# Fitting a nanobody around a proline loop

A proline in a loop of a DinB-like domain-containing protein from Micrococcaceae sits at the centre of this binding site. The starting binder, a nanobody of 123 residues, surrounds it with side chains from its framework and its CDR1 and CDR3 loops, while CDR3 also reaches a nearby target helix.

Target sequence: MAVSEGDPVKADLLWIADDFRNIVSSARSDELDLPSNGTRWTNRQLLFHMALGQNIALAGIPLLGLFSRLPPPAPRYWSKLLDSCARPYNWVNWAGSAAGGQVLKPERMRGMMDRTTRITVAWYDHADNKALGRGMTMPIRWDPYFLPWMSRRDILEWAPKHYRHHRAQLSLTTLPSLPPSKSPPN

Starting nanobody: QVQLQESGGGLVQAGGSLRVSCAASGRTSSIYRMAWFRQAPGKEREFLAAMRDDGVTNYGDSVRGRFTISRDYAKNSVDLQLDGLRPEDTAVYYCAAVARFRFGGFRGYEVYWGQGTQVTVSS

Folding the sequences together gives this model.
Amino acid sequence: MAVSEGDPVKADLLWIADDFRNIVSSARSDELDLPSNGTRWTNRQLLFHMALGQNIALAGIPLLGLFSRLPPPAPRYWSKLLDSCARPYNWVNWAGSAAGGQVLKPERMRGMMDRTTRITVAWYDHADNKALGRGMTMPIRWDPYFLPWMSRRDILEWAPKHYRHHRAQLSLTTLPSLPPSKSPPN
Amino acid sequence: QVQLQESGGGLVQAGGSLRVSCAASGRTSSIYRMAWFRQAPGKEREFLAAMRDDGVTNYGDSVRGRFTISRDYAKNSVDLQLDGLRPEDTAVYYCAAVARFRFGGFRGYEVYWGQGTQVTVSS
């Protein structure tokens, strides 16, 4: 009946899309180029980064599927290689969001978020437990919320943690208050 | 590339005034915007005021009319005059700079932060 409405993964993804739309629609244009709280990004760049995180989660679905079918040494060696590149990754992560935030208008960021959410939810609605359980060893130095091994379900649960972390860093005076913390664990 | 140093914090009685200053060094010609934020214990940083390199200013709603941002060209600093201070203004006050950068044909912004200066308002 309402089982899908109670699914915390789906509820979080839908909430993120709605929350992002509200933030973008209410943001003052003169505040988009102000510093975000304690980061190397402006608010405009941080908004892009928040939308990018949802695309990373969506991209994880086929990638984790691919790597879960390889002989176990291959994903382990790959994740170790990626971990050794944490410093260049950090620079690319910063520069990519700085560039994306300067190129893409906030309305396009909202459109990107809506499309990514629609695709992810559509896939999730038809995924069984076997599909959600596929995973691989992860480069844990790339993100504080990464686990040493992550399934597709784990990457979808990572997405709201990444989103909320950066949402707290926005310095927009029009930022809607978060509802009391009831759903996502820290 | 850009270093920021805040000064002028301290203890003041309610109703009093303080002036906090942010001195910039390094590649200061690249600075597009200077801003002041504050962070009270257990709270997120809050935007207070900003000044663009052409002199345009912005103020946060909570401090409009009480705080004034200004530039001191002789000291190469951006100052925030804090008037009518209340105990709820107690916080660490942070300076930030938005600097232009160029790499090849790419242009963008990078944000730098100072260490902060403590302002304490007693009742």
């Amino acid at each position: 009946m309402a089982v899908s409405e109670g699914d915390p993964v789906k509820a979080d993804l839908l909430w993120i899309a709605d929350d992002f739309r509200n933030i973008v629609s209410s943001a003052r244009s003169d505040e988009l180029d102000l510093p975000s709280n304690g980061t190397r990004w402006t608010n405009r760049q941080l908004l892009f980064h928040m939308a990018l995180g949802q695309n990373i989660a969506l991209a994880g679905i086929p990638l984790l599927g691919l790597f879960s079918r390889l002989p176990p040494p291959a994903p382990r060696y790959w994740s170790k290689l990626l971990d050794s590149c944490a410093r260049p990754y950090n620079w690319v992560n910063w520069a990519g969001s700085a560039a994306g935030g300067q190129v893409l208008k906030p309305e396009r960021m909202r459109g990107m978020m809506d499309r990514t959410t629609r695709i992810t939810v559509a896939w999730y609605d038809h995924a069984d437990n076997k599909a959600l359980g596929r995973g691989m060893t992860m480069p844990i130095r790339w993100d504080p919320y990464f686990l040493p091994w992550m399934s597709r379900r784990d990457i979808l649960e990572w997405a709201p943690k990444h989103y909320r972390h950066h949402r707290a860093q926005l310095s927009l005076t029009t930022l809607p208050s978060l509802p009391p913390s009831k759903s996502p664990p820290n | 590339q850009v270093q920021l140093q805040e000064s002028g914090g301290g203890l003041v009685q309610a109703g009093g005034s303080l002036r906090v200053s942010c001195a910039a060094s390094g590649r200061t010609s690249s600075i597009y915007r200077m801003a002041w934020f504050r962070q009270a214990p257990g709270k997120e940083r809050e935007f207070l005021a900003a000044m663009r390199d052409d002199g345009v200013t912005n103020y946060g709603d909570s401090v409009r009319g009480r705080f004034t941002i200004s530039r001191d060209y002789a000291k190469n600093s951006v100052d925030l005059q804090l008037d009518g201070l209340r105990p709820e203004d107690t916080a660490v006050y942070y300076c930030a700079a938005v600097a232009r950068f160029r790499f090849g044909g790419f242009r963008g912004y990078e944000v730098y932060w100072g260490q902060g200066t403590q302002v304490t308002v007693s009742s």

All structures and binding effects here are computed predictions, not measurements. Each candidate makes replacements in the parent, the best binder so far, and is compared with it. Numbering runs sequentially along each chain, following no antibody scheme.

## 1. V111→W

In CDR3, V111 nestles against target P35, R40, W41 and T42, and shares a backbone hydrogen bond with R40. Would V111→W strengthen the binder's grip?

Result: No, the predicted grip weakens, and the parent stays. The candidate has no reliable placement on the target, probably because tryptophan overfills the space along the loop.

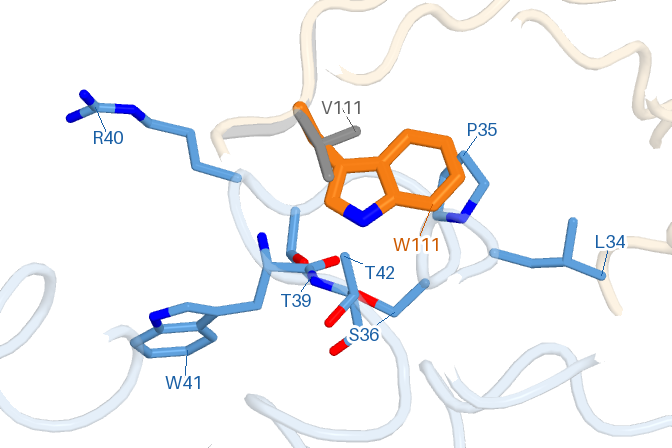
V111→W overlaid on the parent's pose, with the old side chain gray, the new one orange, and target L34, P35, S36 and T39 to T42 blue. In every panel, a dashed line is a polar contact in that particular model; the description keeps to bonds found in a majority of the models.

## 2. Y109→L

Y109 in CDR3 touches target Q102 and hydrogen-bonds through its backbone to target Q45. Does Y109→L disrupt the association?

Result: No, predicted association is strongly promoted, and this becomes the parent. Leucine keeps both interactions and adds target D33 and T42. Its branched side chain seems to fit between loop and helix better than a flat ring.

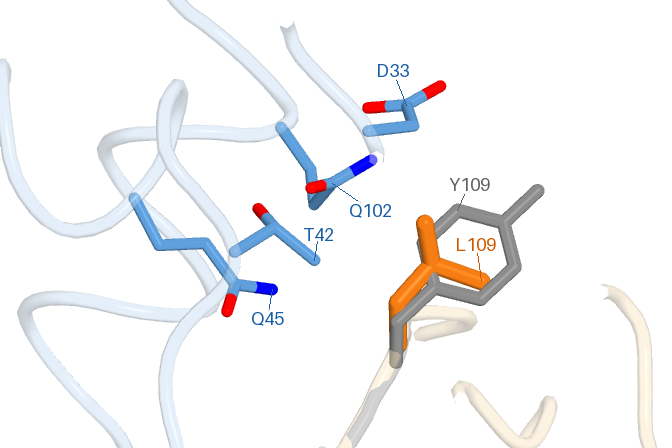
Y109→L with target D33, T42, Q45 and Q102.

## 3. R33→G, A35→F and A50→F

In CDR1, R33 hydrogen-bonds to the target's D30 backbone and leans on target L34, while A35 touches target P35. A50 in CDR2 grazes target L34. How do R33→G, A35→F and A50→F affect the favourability of binding?

Result: Computed favourability drops sharply, so the parent stays. No dependable pose emerges. The new rings may crowd the loop, but this candidate cannot separate the three effects.

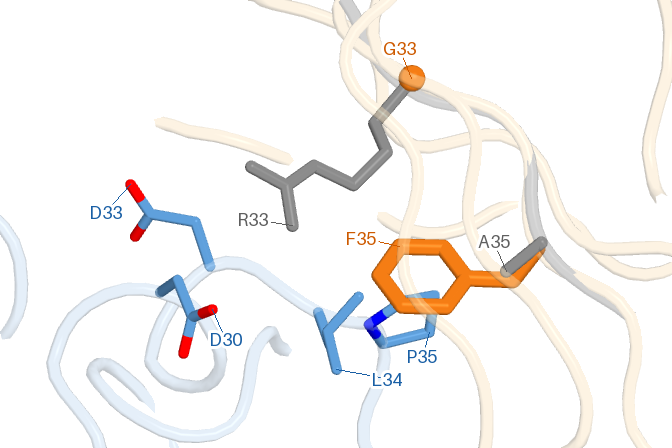
A35→F and R33→G overlaid on the parent's pose, with target D30, D33, L34 and P35.

## 4. G108→L

G108 in CDR3 only brushes target Q102. What does G108→L do to affinity?

Result: It raises predicted affinity and is carried forward. Leucine rests against target A99 and Q102, while binder F106 gives up its contact with A99. The gain plausibly comes from covering helix surface that glycine cannot reach.

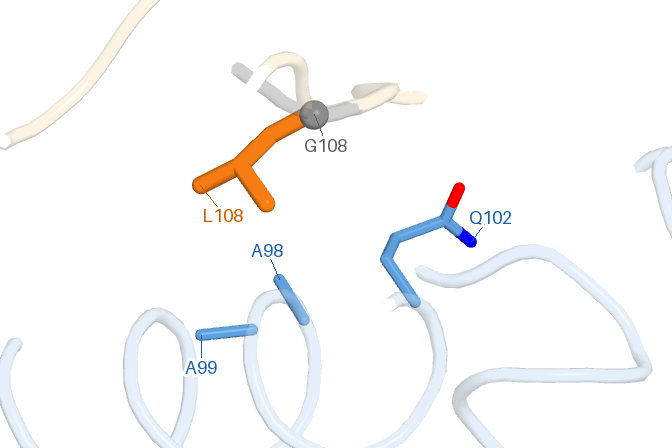
G108→L with target A98, A99 and Q102.

## 5. A35→F

The methyl group of binder A35 lies against target P35. If the budget covers only candidates that improve binding, does A35→F qualify?

Result: It doesn't; predicted binding falls steeply, and the parent stays. This replacement alone leaves the binder without a convincing pose, suggesting that the proline sits too close to admit a phenyl ring.

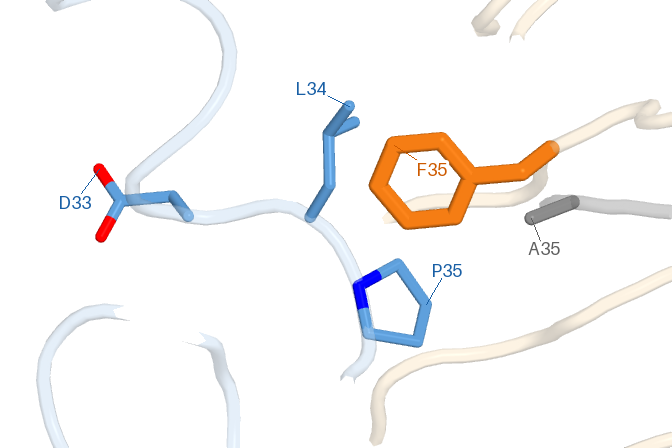
A35→F with target D33, L34 and P35.

## 6. R33→S

Binder R33 reaches from CDR1 to target L34 and the backbone of target D30. Is R33→S positive, negative or null for affinity?

Result: Negative, according to the prediction, so arginine stays. Serine makes no stable target contact, and the binder adopts a different pose. Arginine's length may help hold the nanobody in position.

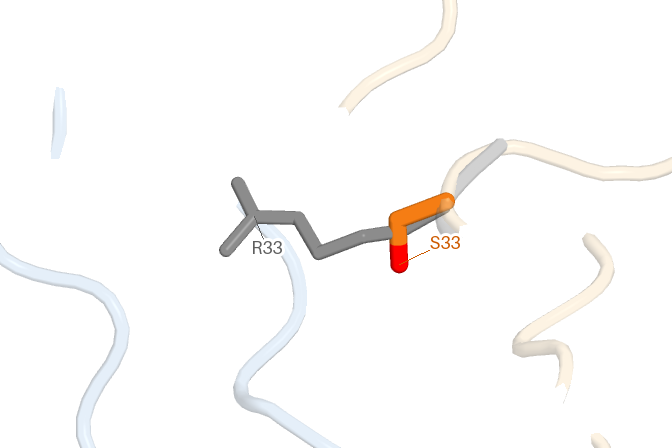
R33→S with the parent overlaid on the candidate's pose, and no target residue near enough to draw.

## 7. V111→L

Binder V111 contacts target P35, R40, W41 and T42, pairing backbones with R40. Would V111→L tighten the grip?

Result: No, the modelled grip is much weaker, and valine stays. Leucine touches the same residues but loses the backbone hydrogen bond. Binder E110 also loses its salt bridge to target R40, and binder W113 its contact with target N37. Even one extra carbon seems to wedge the chains apart.

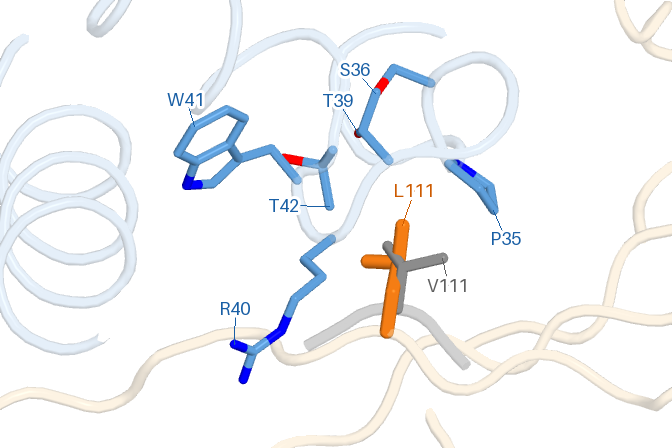
V111→L with target P35, S36, T39, R40, W41 and T42.

## 8. A35→F, F103→L and R107→N

Binder A35 meets target P35. In CDR3, F103 lies against target W91, and R107 has no lasting target contact. Do A35→F, F103→L and R107→N disrupt association?

Result: Yes, predicted association is severely disrupted, and the parent stays. No trustworthy pose is found. A35→F does this on its own, so the outcome says little about the other two replacements.

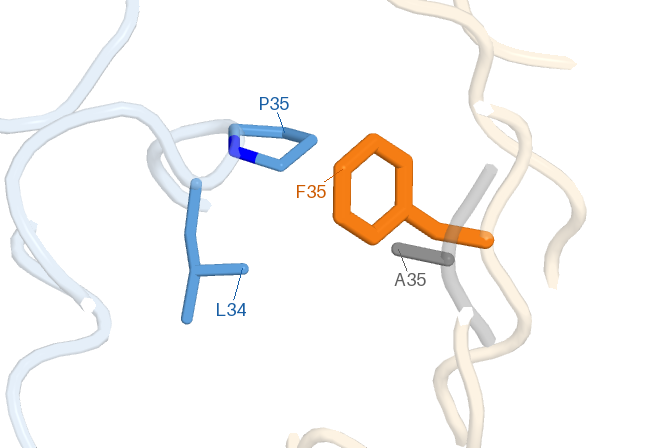
A35→F with target L34 and P35.

## 9. L109→F

Binder L109 touches target D33, T42 and Q102, with a backbone hydrogen bond to target Q45. How does L109→F affect the thermodynamic favourability of binding?

Result: It goes down in the prediction, so leucine stays. Phenylalanine keeps target Q45 and Q102 but loses D33 and T42, reproducing the original tyrosine's contacts. Shape apparently matters here beyond hydrophobicity alone.

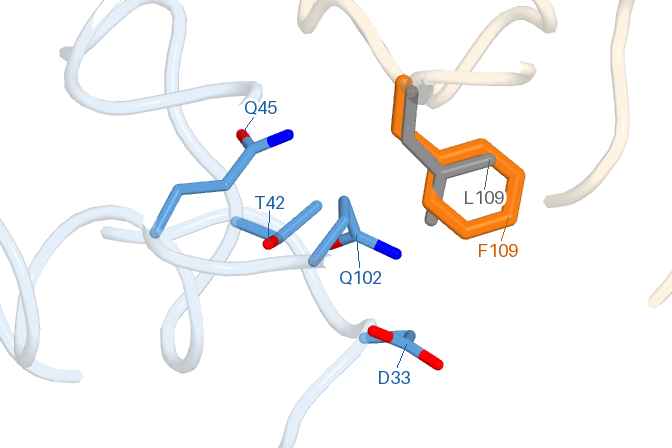
L109→F with target D33, T42, Q45 and Q102.

## 10. E110→V

E110 in CDR3 forms a salt bridge with target R40 and rests on target W94. What does E110→V do to affinity?

Result: Nothing meaningful; predicted affinity holds steady, and the parent stays. Valine loses the bridge but still touches target W94, which binder L108 now reaches too. Either the bridge contributes little or the added packing offsets its loss.

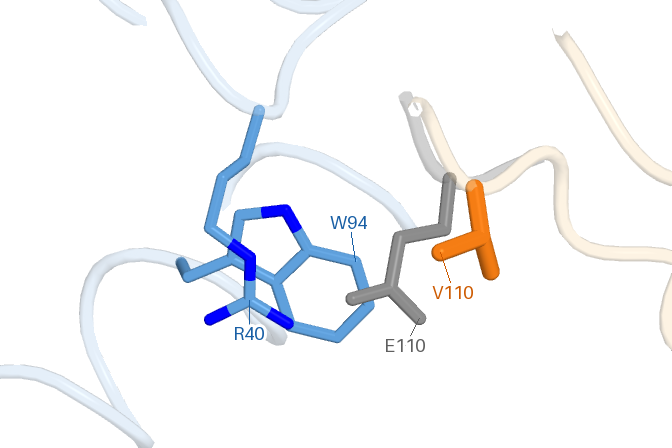
E110→V with target R40 and W94.

## 11. N58→P

N58 in CDR2 hydrogen-bonds to target D30. Does N58→P earn a place in a budget reserved for better binders?

Result: It doesn't; expected binding goes down, and asparagine stays. Proline only skims target D30 and L34, and binder R33 loses its bond to the D30 backbone. Binder Y32, A50 and V98 gain packing against target D33, L34 and T42 respectively, evidently too little to compensate. Proline's rigid backbone may distort CDR2.

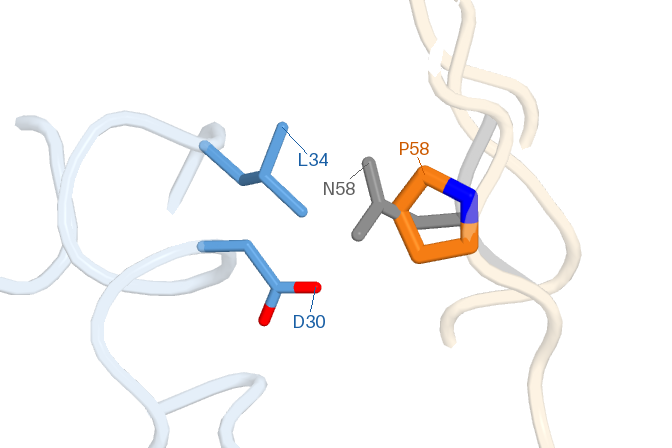
N58→P with target D30 and L34.

## 12. L108→Y

Binder L108 covers A99 and Q102 on the target helix. Does L108→Y rate as positive, negative or null for affinity?

Result: Strongly negative, as modelled, so leucine stays. Tyrosine moves to target W94. Binder F106 regains target A99, but binder F101 and F103 lose target W94 and W91 respectively. The large ring probably displaces its CDR3 neighbours.

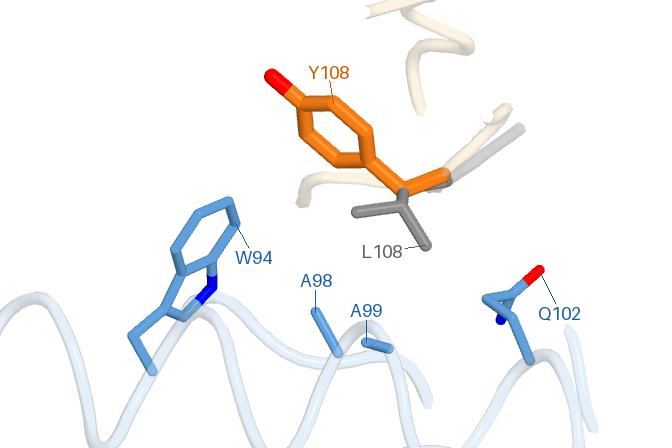
L108→Y with target W94, A98, A99 and Q102.

## 13. F106→I

In this parent, F106 of CDR3 makes no consistent target contact. Would F106→I strengthen the grip?

Result: No, predicted binding stays roughly where it was, and the parent is kept. Isoleucine finds no steady partner either, which likely explains the indifference.

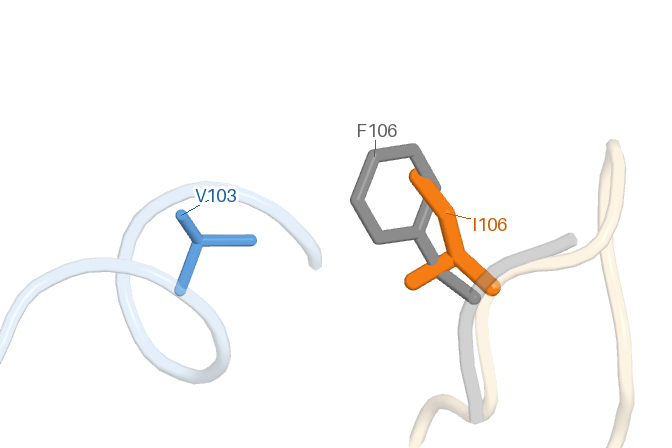
F106→I with target V103.

## 14. Y32→E, F103→L and R107→N

Y32 in CDR1 grazes target D33, binder F103 sits on target W91, and binder R107 has no regular target partner. Do Y32→E, F103→L and R107→N disrupt association?

Result: No, predicted association is promoted, and all three enter the parent. L103 keeps target W91, N107 brushes target Q102, and E32 makes no stable contact. Binder R33 trades its bond to the target's D30 backbone for packing against target D33. These small shifts don't clearly explain the gain, and no single replacement can claim it.

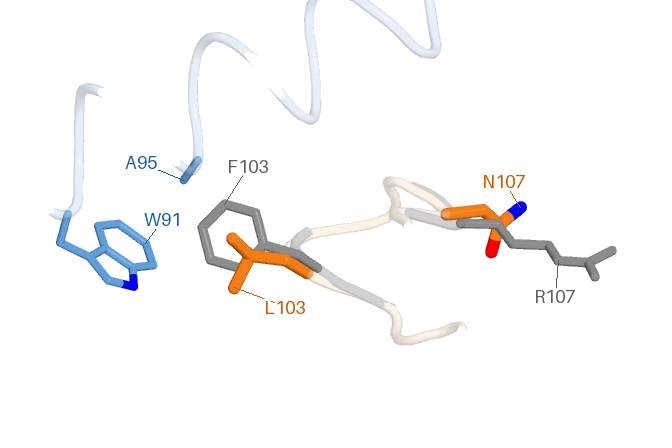
F103→L and R107→N with target W91 and A95.

## 15. A35→F

In the updated parent, A35 still abuts target P35. How does A35→F affect the favourability of binding in this setting?

Result: Computed favourability plunges, and alanine stays. Once again there is no reliable pose, so the replacements elsewhere appear to have opened no room beside the proline.

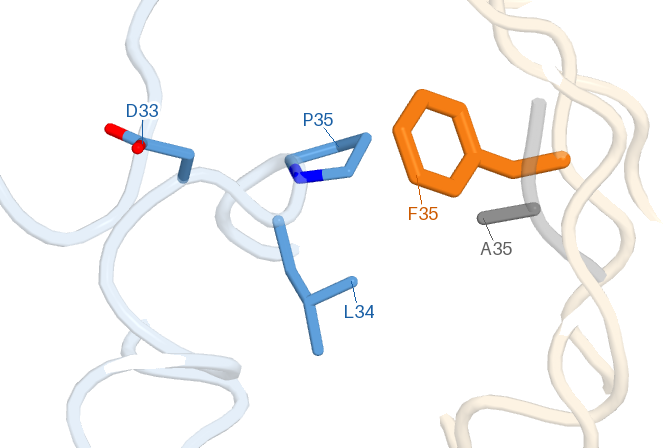
A35→F with target D33, L34 and P35.

## 16. L108→Y

Binder L108 now spans target A98, A99 and Q102. What does L108→Y do to this parent's affinity?

Result: It greatly lowers predicted affinity, and leucine stays. This time the binder cannot be placed with confidence, consistent with tyrosine being too bulky to fit against the helix.

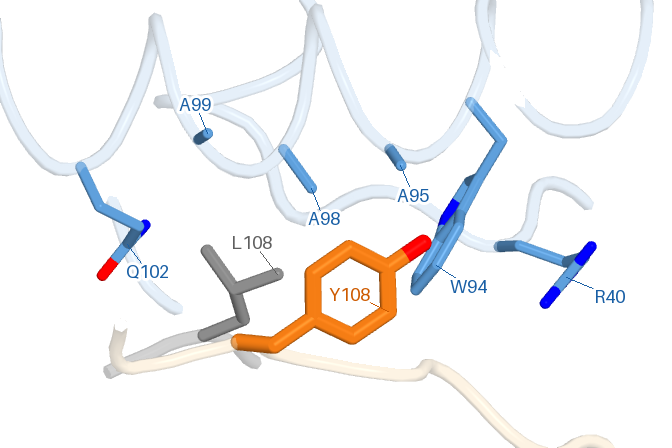
L108→Y overlaid on the parent's pose, with target R40, W94, A95, A98, A99 and Q102.

## 17. N58→L

Binder N58 still hydrogen-bonds to target D30. With funds only for improved binding, does N58→L qualify?

Result: It doesn't; predicted binding is flat, and the parent stays. Leucine exchanges the hydrogen bond for packing against target D30 and L34, while binder R33 gains a bond to the target's D33 backbone. The gains and the loss may simply cancel.

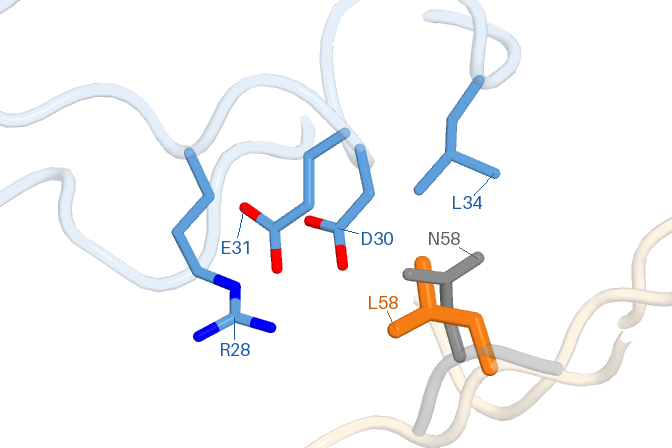
N58→L with target R28, D30, E31 and L34.

## What this target wants

The best design is candidate 14, which carries Y32→E, F103→L, R107→N, G108→L and Y109→L. It is predicted to bind far better than the starting nanobody, and its interface is modelled with confidence.

Final sequence: QVQLQESGGGLVQAGGSLRVSCAASGRTSSIERMAWFRQAPGKEREFLAAMRDDGVTNYGDSVRGRFTISRDYAKNSVDLQLDGLRPEDTAVYYCAAVARFRLGGFNLLEVYWGQGTQVTVSS

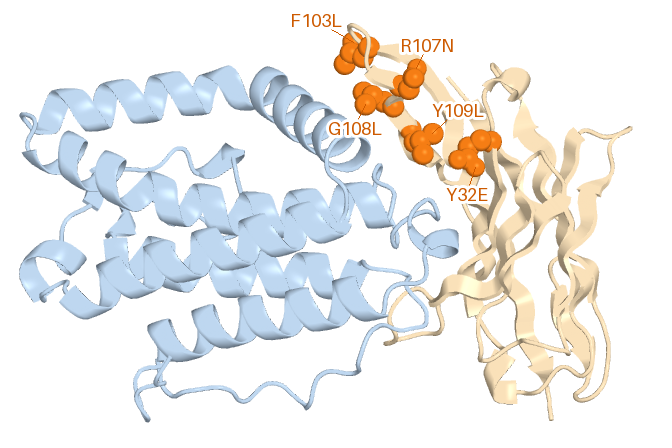
The final complex, with the target pale blue, the binder pale orange, and side chains that differ from the start as orange spheres.

Around target P35, the predictions favour a snug hydrophobic cradle, formed by binder A35, F37, A96, V98, V111 and W113. They prefer small alanine at binder position 35 and compact valine at 111, whose backbone pairs with target R40. Binder R45 and W113 add hydrogen bonds along the same loop, though neither is varied here.

Along the target helix, the predictions favour leucine at binder positions 108 and 109, with neighbouring F101 and L103 covering target W94 and W91. At binder position 33, long arginine does better than serine. There is more latitude elsewhere in the binder: valine at 110, isoleucine at 106 and leucine at 58 each leave predicted binding about level.

The predictions argue against extra bulk at binder positions 35 and 111, aromatic rings at 108 and 109, and proline at 58. The pattern they favour is compact side chains against the proline loop and medium, branched hydrophobic ones against the helix.